# Substitutions in a nanobody against a methyl-accepting chemotaxis protein

The target is a methyl-accepting chemotaxis protein from Lactobacillaceae.

Target sequence: MKKNLMMVYGQTLSRTIADTEDVQKDLEPYYTKLKTAMDADKLSDLSDADFADIQSEFQDGTDRYLSYNDKLKKLQAPARFMGKHQTLKHAYDTYANACQTMTDSLNVKEHTVDTKKFAQAEADQNEAMDRIIRLIQTIMSTNA

Starting nanobody, numbered sequentially along the chain: EVQLVESGGGLVQAGGSLRLSCVASGIDIKNSALAWYRQPPGNERDWVATILGRYATYADSVKGRFTVSRDNAKNTLYLQMNSLEPEDTATYYCWDFVFGIWGQGTLVTVSS

This is the structural model for those sequences.
């Protein structure tokens, strides 16, 4: 089947969201374990292995997000969506970099978290994801 | 070949509930961007809800009353409609973003 530009664009956007969701699902138990300990002021209850596993999984997830970021940067958008696609690329870039900042807030050697950096990265991730979803919804509605 | 088939429409009293189904074939809904639209009698087709991964978004008029979900094993998209009002009367369609495919629609009539 011969694919047109809009079909390739839509498949790539849909796959990127699905792949991003898969990373979020893979990270959920590690994020929950860390966040629960942070909020309870019980980071000292995490073992050396637990802390190292959390950091390793966060970095693996961030690397996956960065690869999807690169894919979006290379993606050709249909002319009518070029402006929205530029905004979408910037929002995803912000999301992926915020995930890297969150990963970097963990100090595995000291068993500490830079809580200010972590909180800002969390806020940036949430804000960027909201923007990504709204942009894709707008592209979908325009194409419907 | 990609097909979407809606079902579950019917006549319901105001305040009641219905669950609509959209069975997909030829695509894997796990990796798809899907939406519900509705067309009230004599009116344009209006957006109702979208599901992108685990992210659901809703039109303001249905927020808090409608819930979109999917069952990947059954390749089926759902729309749970609660606290139905007469203005919810419409033909409801599911829509696939990638292929631009519409289902045939299922009629929902909400009586007072």
């Amino acid at each position: 089947m011969k694919k047109n530009l809009m079909m390739v664009y839509g498949q790539t956007l849909s796959r990127t969201i699905a792949d991003t969701e898969d990373v979020q699902k893979d990270l959920e138990p590690y994020y929950t374990k860390l966040k629960t300990a942070m909020d309870a002021d019980k980071l000292s209850d995490l073992s050396d292995a637990d802390f190292a596993d959390i950091q390793s999984e966060f970095q693996d997830g961030t690397d996956r997000y960065l690869s999807y970021n690169d894919k979006l940067k290379k993606l050709q958008a249909p002319a009518r969506f070029m402006g929205k696609h530029q905004t979408l690329k910037h929002a995803y870039d912000t999301y992926a970099n915020a995930c890297q900042t969150m990963t970097d807030s963990l100090n595995v050697k000291e068993h500490t978290v830079d809580t200010k950096k972590f909180a800002q990265a969390e806020a940036d991730q949430n804000e960027a994801m909201d923007r990504i979803i709204r942009l894709i919804q707008t592209i979908m509605s325009t194409n419907a | 070949e990609v097909q979407l088939v809606e079902s579950g429409g019917g006549l319901v009293q105001a305040g009641g509930s219905l669950r609509l189904s959209c069975v997909a074939s030829g695509i894997d809904i796990k990796n798809s961007a899907l939406a519900w639209y509705r067309q009230p009698p004599g009116n344009e087709r209006d957006w109702v809800a979208t599901i992108l991964g685990r992210y659901a978004t809703y039109a303001d008029s249905v927020k808090g009353r409608f819930t979109v979900s999917r069952d990947n094993a059954k390749n089926t998209l759902y729309l749970q409609m609660n606290s139905l009002e007469p203005e919810d009367t419409a033909t409801y369609y599911c829509w696939d973003f990638v292929f631009g495919i519409w289902g045939q629609g299922t009629l929902v009539t909400v009586s007072s």

All structures and binding changes described here are computed predictions, not laboratory observations.

## Glycine in place of Leu52, serine in place of Tyr55

How does the starting design fare with these two smaller residues in CDR2?

Predicted binding is far weaker, and the starting design remains the running best. Leu52 lies against the target's Ile17, Ile133 and Ile136, while Tyr55 touches its Met129 and Ile133 and hydrogen-bonds to its Gln24. The mutant cannot be placed reliably on the target. Stripping the cover from this hydrophobic patch is a likely cause, though the two substitutions are not separated.

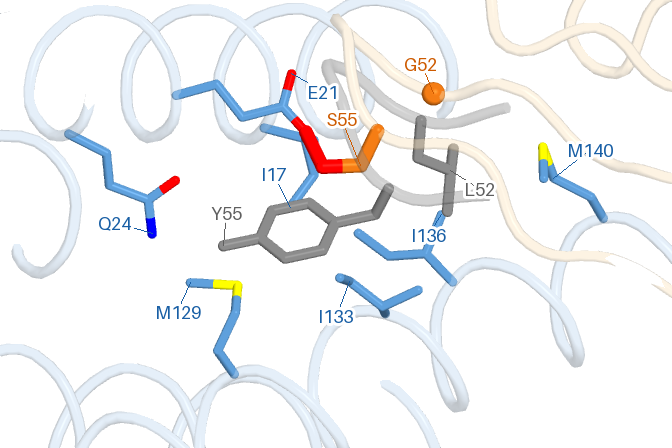
Glycine in place of Leu52 and serine in place of Tyr55 near Ile17, Ile133 and Ile136, with old side chains gray, new ones orange and target residues blue. Throughout, dashed lines are the polar contacts of just the one model drawn; the text counts only contacts that most of the models share.

## Tyrosine in place of Asn31

What does an aromatic ring do at this CDR1 position?

The calculation favors it, and Tyr31 joins the running best. Asn31 hydrogen-bonds to the target's Arg15, whereas tyrosine rests against both Arg15 and Ala18. A broad ring covering this helix surface may be worth more than an exposed hydrogen bond that competes with water.

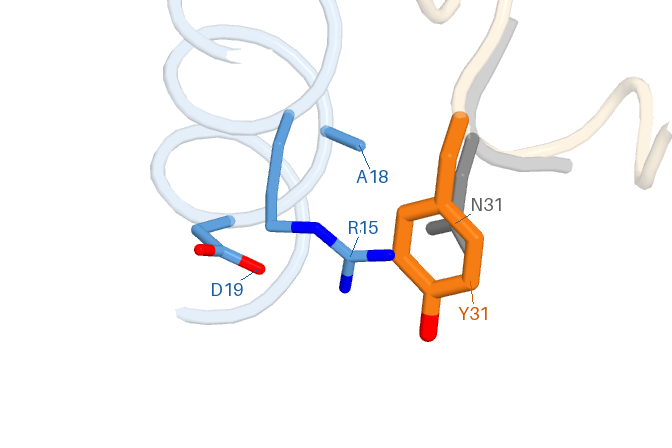
Tyrosine in place of Asn31, beside the target's Arg15 and Ala18.

## Arginine in place of both Trp95 and Phe99

What happens when two CDR3 aromatics become charged?

Predicted binding is weaker, so neither is kept. Trp95 spans the target's Met140, Asn143 and Ala144, but arginine reaches only Ala144. Position 99 gives up the target's Met7 and merely grazes Gln11. The binder's Tyr37 and Thr50 also lose contacts. These methionine-rich surfaces probably suit rings better than charges.

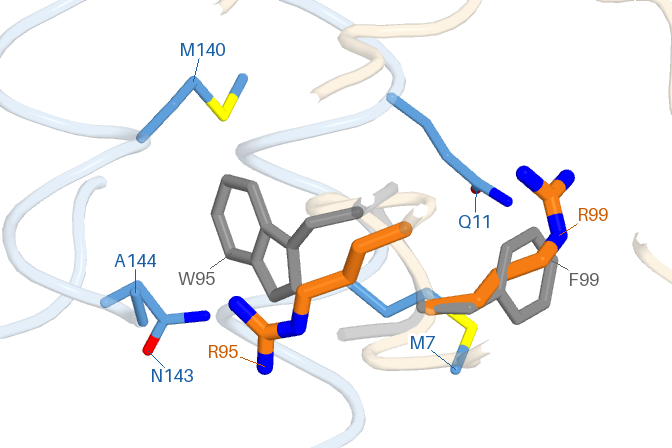
Arginine in place of Trp95 and Phe99, near the target's Met7, Met140 and Ala144.

## Glutamine in place of Leu52, threonine in place of Gly53

How do two polar side chains fare side by side in CDR2?

The mutant is disfavored by the calculation and set aside. Gln52 keeps the target's Ile17 but loses Ile133 and Ile136. Thr53 presses against the target's Ile17, Ala18 and Glu21, where glycine makes little contact. That gain apparently does not repay the loss of leucine's hydrophobic fit, or carries a cost of its own.

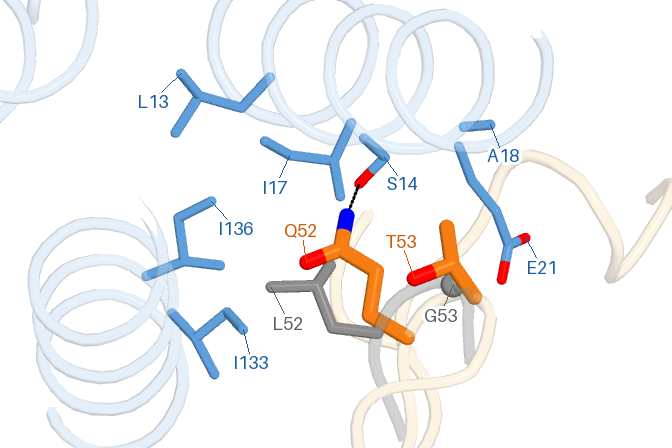
Glutamine in place of Leu52 and threonine in place of Gly53, with the target's Ile17, Glu21, Ile133 and Ile136.

## Lysine in place of Gly53, phenylalanine in place of Tyr55

What follows from adding a charge and removing a hydroxyl in CDR2?

Predicted binding is much weaker, and the running best stands. Lys53 forms a salt bridge with the target's Asp22, but the binder's Lys30 loses its own bridge to that residue. Phe55 gains contact with the target's Ile17 and Glu21 while giving up the hydrogen bond to Gln24. Leu52 also loses the target's Ile133 and Ile136, suggesting that the new contacts displace more useful ones.

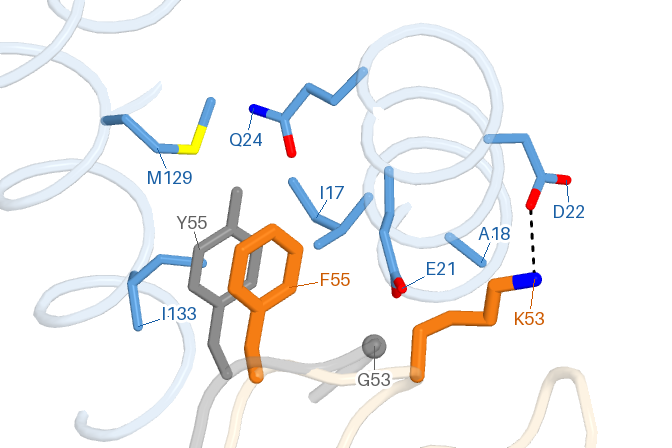
Lysine in place of Gly53 and phenylalanine in place of Tyr55, near the target's Glu21, Asp22 and Gln24.

## Threonine in place of Leu52, aspartate in place of Tyr55

How does CDR2 respond to this shorter, more polar pair?

The calculation strongly disfavors the mutant, which is dropped. Thr52 touches the target's Ile17 and Ile136 but misses Ile133. Asp55 loses the target's Met129 and Gln24 and brings a negative charge close to Glu21. Repulsion and poorer hydrophobic cover may both contribute.

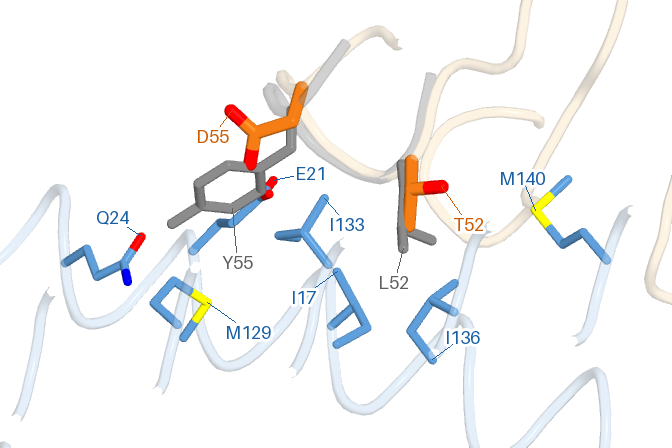
Threonine in place of Leu52 and aspartate in place of Tyr55, near the target's Ile17, Glu21 and Ile133.

## Lysine in place of Thr57, alanine in place of Val98

What comes of lengthening a CDR2 side chain while shortening one in CDR3?

Predicted binding is stronger, and both substitutions enter the running best. Lys57 lies along the target's Gln137, which threonine only brushes. Ala98 fits against the target's Gly10 and Gln11, where valine in the running best touches only Gln11. The binder's Tyr31 also gains a backbone hydrogen bond to the target's Ser14. A small side chain may let the helix sit closer, but neither substitution can be credited alone.

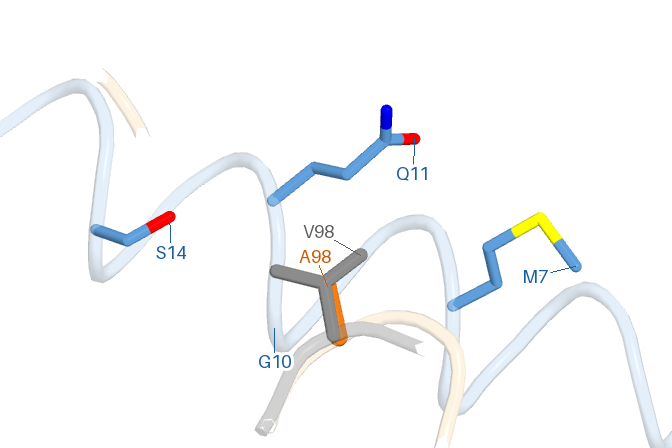
Alanine in place of Val98, beside the target's Gly10 and Gln11.

## Alanine in place of Lys30

What is the effect of removing this CDR1 charge?

Predicted binding weakens, so Lys30 stays. Lysine forms a salt bridge with the target's Asp22, while alanine makes only faint contact with Ala18. Since this substitution comes alone, it is reasonable to infer that the charge pair helps.

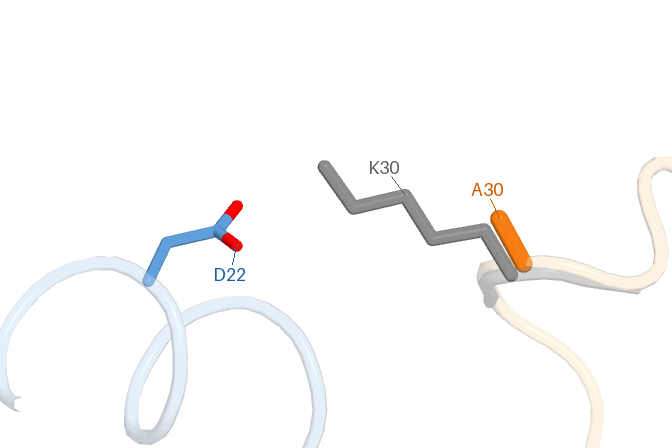
Alanine in place of Lys30, with the target's Asp22.

## Methionine in place of Tyr31, phenylalanine in place of Tyr55

How does the binder fare without these tyrosines in CDR1 and CDR2?

This mutant is disfavored by the calculation, and both tyrosines remain. Met31 retains the target's Arg15 but loses Ala18 and the backbone hydrogen bond to Ser14. Phe55 adds the target's Met129 to its Ile133 contact. The visible losses lie at position 31, hinting that a flexible chain covers this surface less well than a ring.

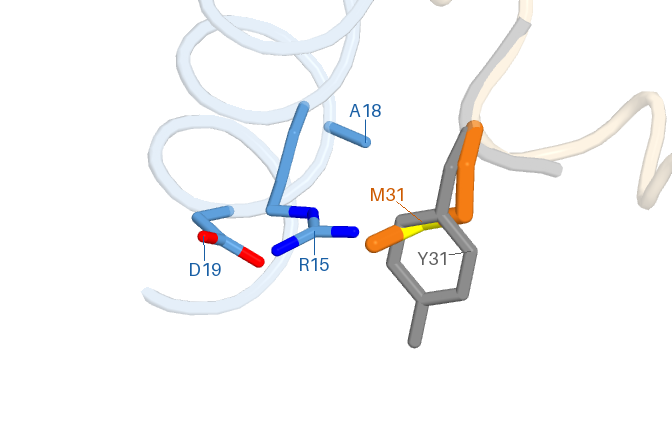
Methionine in place of Tyr31, near the target's Arg15 and Ala18.

## Valine in place of Ala33, histidine in place of Arg54

What does this pairing of CDR1 and CDR2 substitutions do?

Predicted binding is far weaker, and neither is carried forward. Val33 keeps the target's Met140 and takes over the Ser14 backbone hydrogen bond from the binder's Tyr31. His54 hydrogen-bonds to the target's Glu21 but loses arginine's bond to Gln24. The contacts do not explain so large a drop, though crowding by valine or the loss of positive charge could contribute.

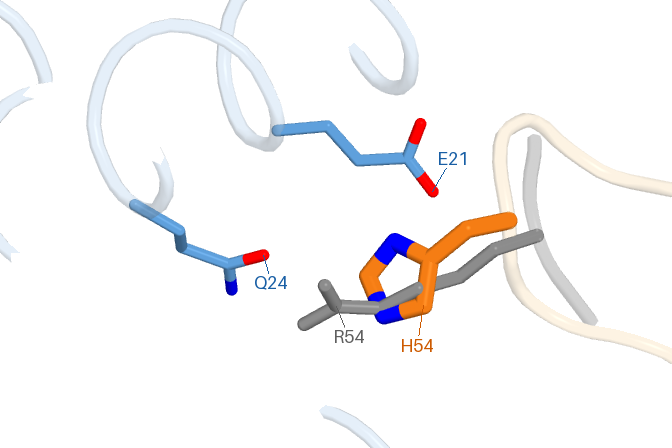
Histidine in place of Arg54, with the target's Glu21 and Gln24.

## Threonine in place of Ser32

Does one extra methyl group in CDR1 matter?

It does: predicted binding is weaker, and the substitution is discarded. Both residues only skim the target's Ser14. However, the backbone hydrogen bond to Ser14 moves from the binder's Tyr31 to Ala33, and CDR3 loses contacts with the target's Asn143 and Gly10. The branched side chain may shift how the loops sit.

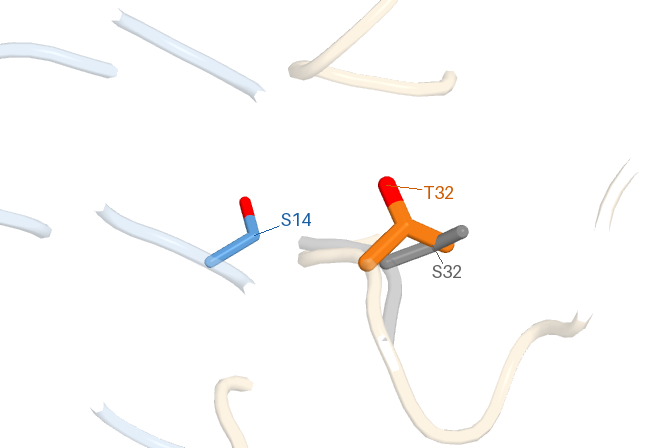
Threonine in place of Ser32, beside the target's Ser14.

## Arginine in place of Phe97

How does a positive charge fare in the middle of CDR3?

The calculation heavily disfavors it, so Phe97 stays. The ring nestles among the target's Met6, Gly10, Ile139, Met140 and Asn143. Of these, arginine keeps only the methionines. It hydrogen-bonds to the backbone of the target's Thr142 but comes close to the like-charged Arg80. The binder's Thr50 and Trp95 also lose Met140, suggesting that the ring anchors this whole region.

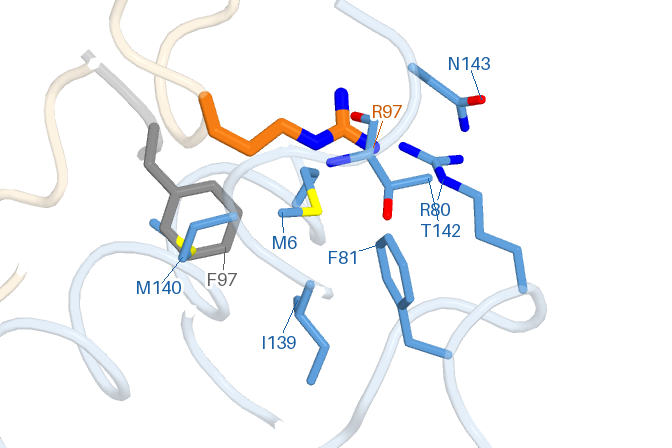
Arginine in place of Phe97, among the target's Met6, Arg80, Met140 and Thr142.

## Lysine in place of Arg54

What happens when one positive residue replaces another in CDR2?

Predicted binding is essentially unchanged, and the running best keeps arginine. Lysine preserves the contact and backbone hydrogen bond with the target's Glu21 but loses the bond to Gln24. That bond therefore seems dispensable when a long, positive side chain remains.

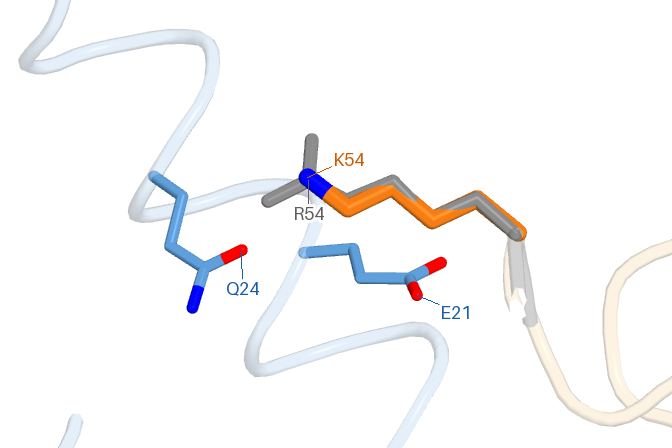
Lysine in place of Arg54, near the target's Glu21 and Gln24.

## Isoleucine in place of Leu52, serine in place of Tyr55

How does CDR2 fare with a leucine isomer and one ring fewer?

The calculation rates the mutant about level with the running best, which is retained. Ile52 holds the target's Ile17 and Ile136, and Ser55 still touches Ile133, by now tyrosine's only partner. Serine also appears in the first mutant, so glycine at position 52 looks the likelier cause of that drop, although the surrounding sequence has since changed.

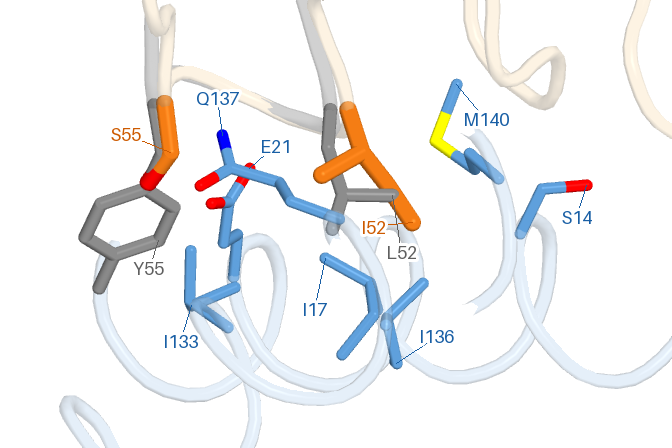
Isoleucine in place of Leu52 and serine in place of Tyr55, with the target's Ile17, Ile133 and Ile136.

## Histidine in place of Leu52, serine in place of Ala98

What results from these polar substitutions in CDR2 and CDR3?

Predicted binding becomes much weaker, and both are left behind. His52 leaves the target's Ile17 and reaches toward Gln137 and Met140, while the binder's Trp95 loses Met140. Ser98 adds hydrogen bonds to the target's backbone at Gly10 and Gln11. These apparently cannot offset a polar ring among the isoleucines, though serine's own effect is unknown.

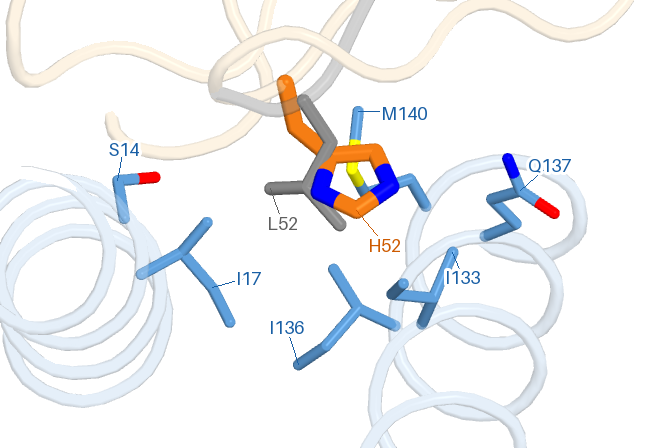
Histidine in place of Leu52, among the target's Ile17, Ile133, Ile136 and Met140.

## Alanine in place of Ser32, leucine in place of Ile51

What do these conservative substitutions in CDR1 and CDR2 do?

The calculation favors the mutant, which becomes the running best. Ala32, like serine, scarcely meets the target's Ser14. Leu51 has no lasting target contact, where isoleucine grazes Met140. The contacts do not explain the gain; an effect on loop shape is possible.

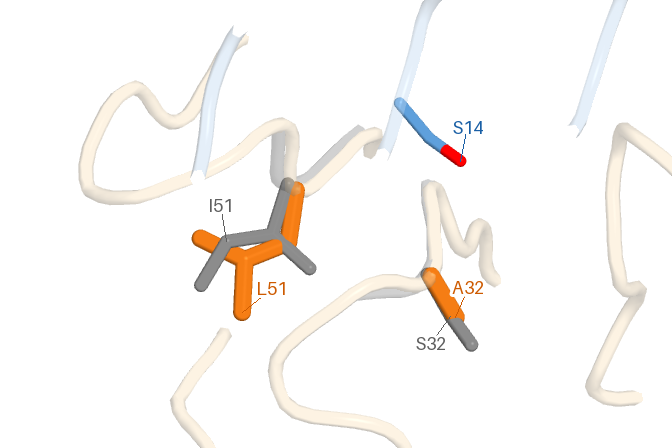
Alanine in place of Ser32 and leucine in place of Ile51, with the target's Ser14.

## Asparagine in place of Leu52, histidine in place of Gly53

How do an amide and a ring fare at these neighboring CDR2 positions?

Predicted binding is far weaker, leaving the running best unchanged. Asn52 loses the target's Ile17 and Ile133, touching Ile136 and Met140. His53 hydrogen-bonds to the target's Glu21, but the binder's Arg54 and Tyr31 lose their backbone bonds to Glu21 and Ser14, respectively. A polar residue at 52 and added bulk at 53 could each be responsible.

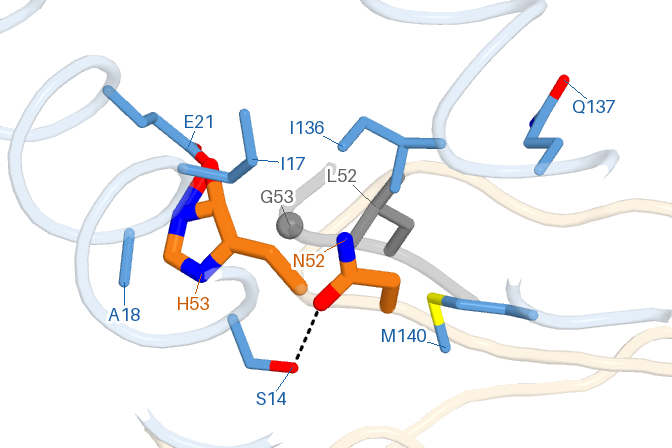
Asparagine in place of Leu52 and histidine in place of Gly53, near the target's Ile17, Glu21 and Ile136.

## Glutamate in place of Tyr31, isoleucine in place of Leu34

What happens when CDR1 takes a negative charge and a leucine isomer?

The mutant is strongly disfavored by the calculation and is not kept. Glu31 forms a salt bridge with the target's Arg15 and retains Ser14 and Ala18. Position 34 hardly reaches the target's Met140 in either form. The contacts leave the drop unexplained, though an exposed salt bridge may be a poor trade for a ring, or isoleucine may disturb the fold.

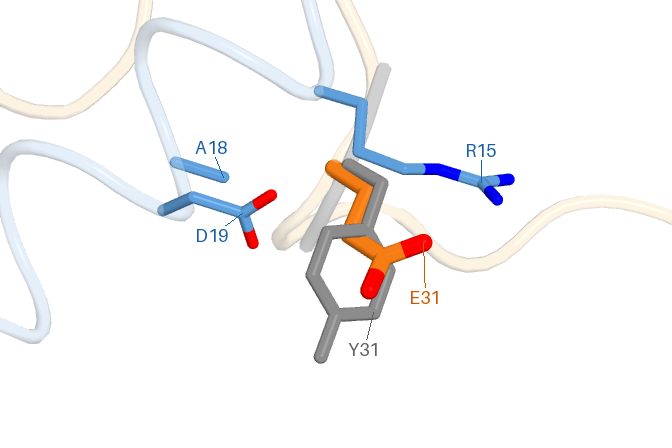
Glutamate in place of Tyr31, near the target's Arg15, Ala18 and Asp19.

## What the target wants from a binder

The best design overall carries Tyr31, Ala32, Leu51, Lys57 and Ala98. Its predicted binding is far stronger than the starting design's, and its interface is modelled with confidence.

Its sequence: EVQLVESGGGLVQAGGSLRLSCVASGIDIKYAALAWYRQPPGNERDWVATLLGRYAKYADSVKGRFTVSRDNAKNTLYLQMNSLEPEDTATYYCWDFAFGIWGQGTLVTVSS

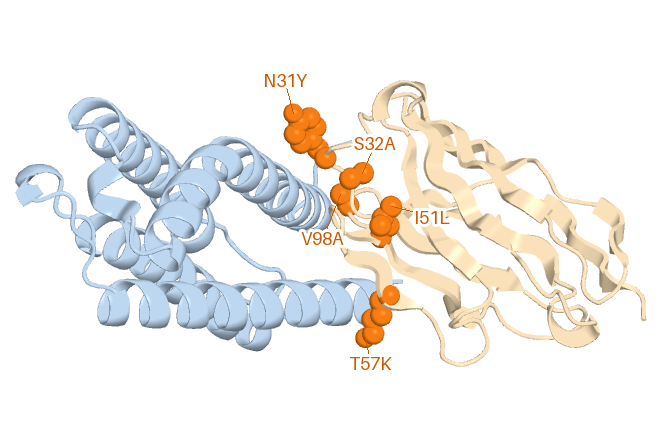
The final complex, with the target pale blue, the binder pale orange and the side chains that differ from the start as orange spheres.

The predictions favor hydrophobic cover across the target's helices. Binder position 52 suits leucine, or perhaps isoleucine, against the target's Ile17, Ile133 and Ile136. Phe97 fills the site between the target's Met6, Ile139 and Met140, with Trp95 and Phe99 covering nearby methionines. Tyrosine is favored at binder position 31, over the target's Arg15 and Ala18.

Positive charge is favored beside the target's acidic residues, with Lys30 facing Asp22 and arginine or lysine at 54 facing Glu21. The preferred designs keep binder positions 32, 33, 53 and 98 small and lay Lys57 along the target's Gln137, though most of this evidence comes from paired substitutions. Position 55 can tolerate serine, at least alongside Ile52.

The calculation disfavors mutants with glycine or polar residues at 52, bulk at 53, arginine in place of the CDR3 aromatics, or like charges near the target's Glu21 or Arg80. New hydrogen bonds and salt bridges do not rescue predicted binding in mutants that give up hydrophobic fit.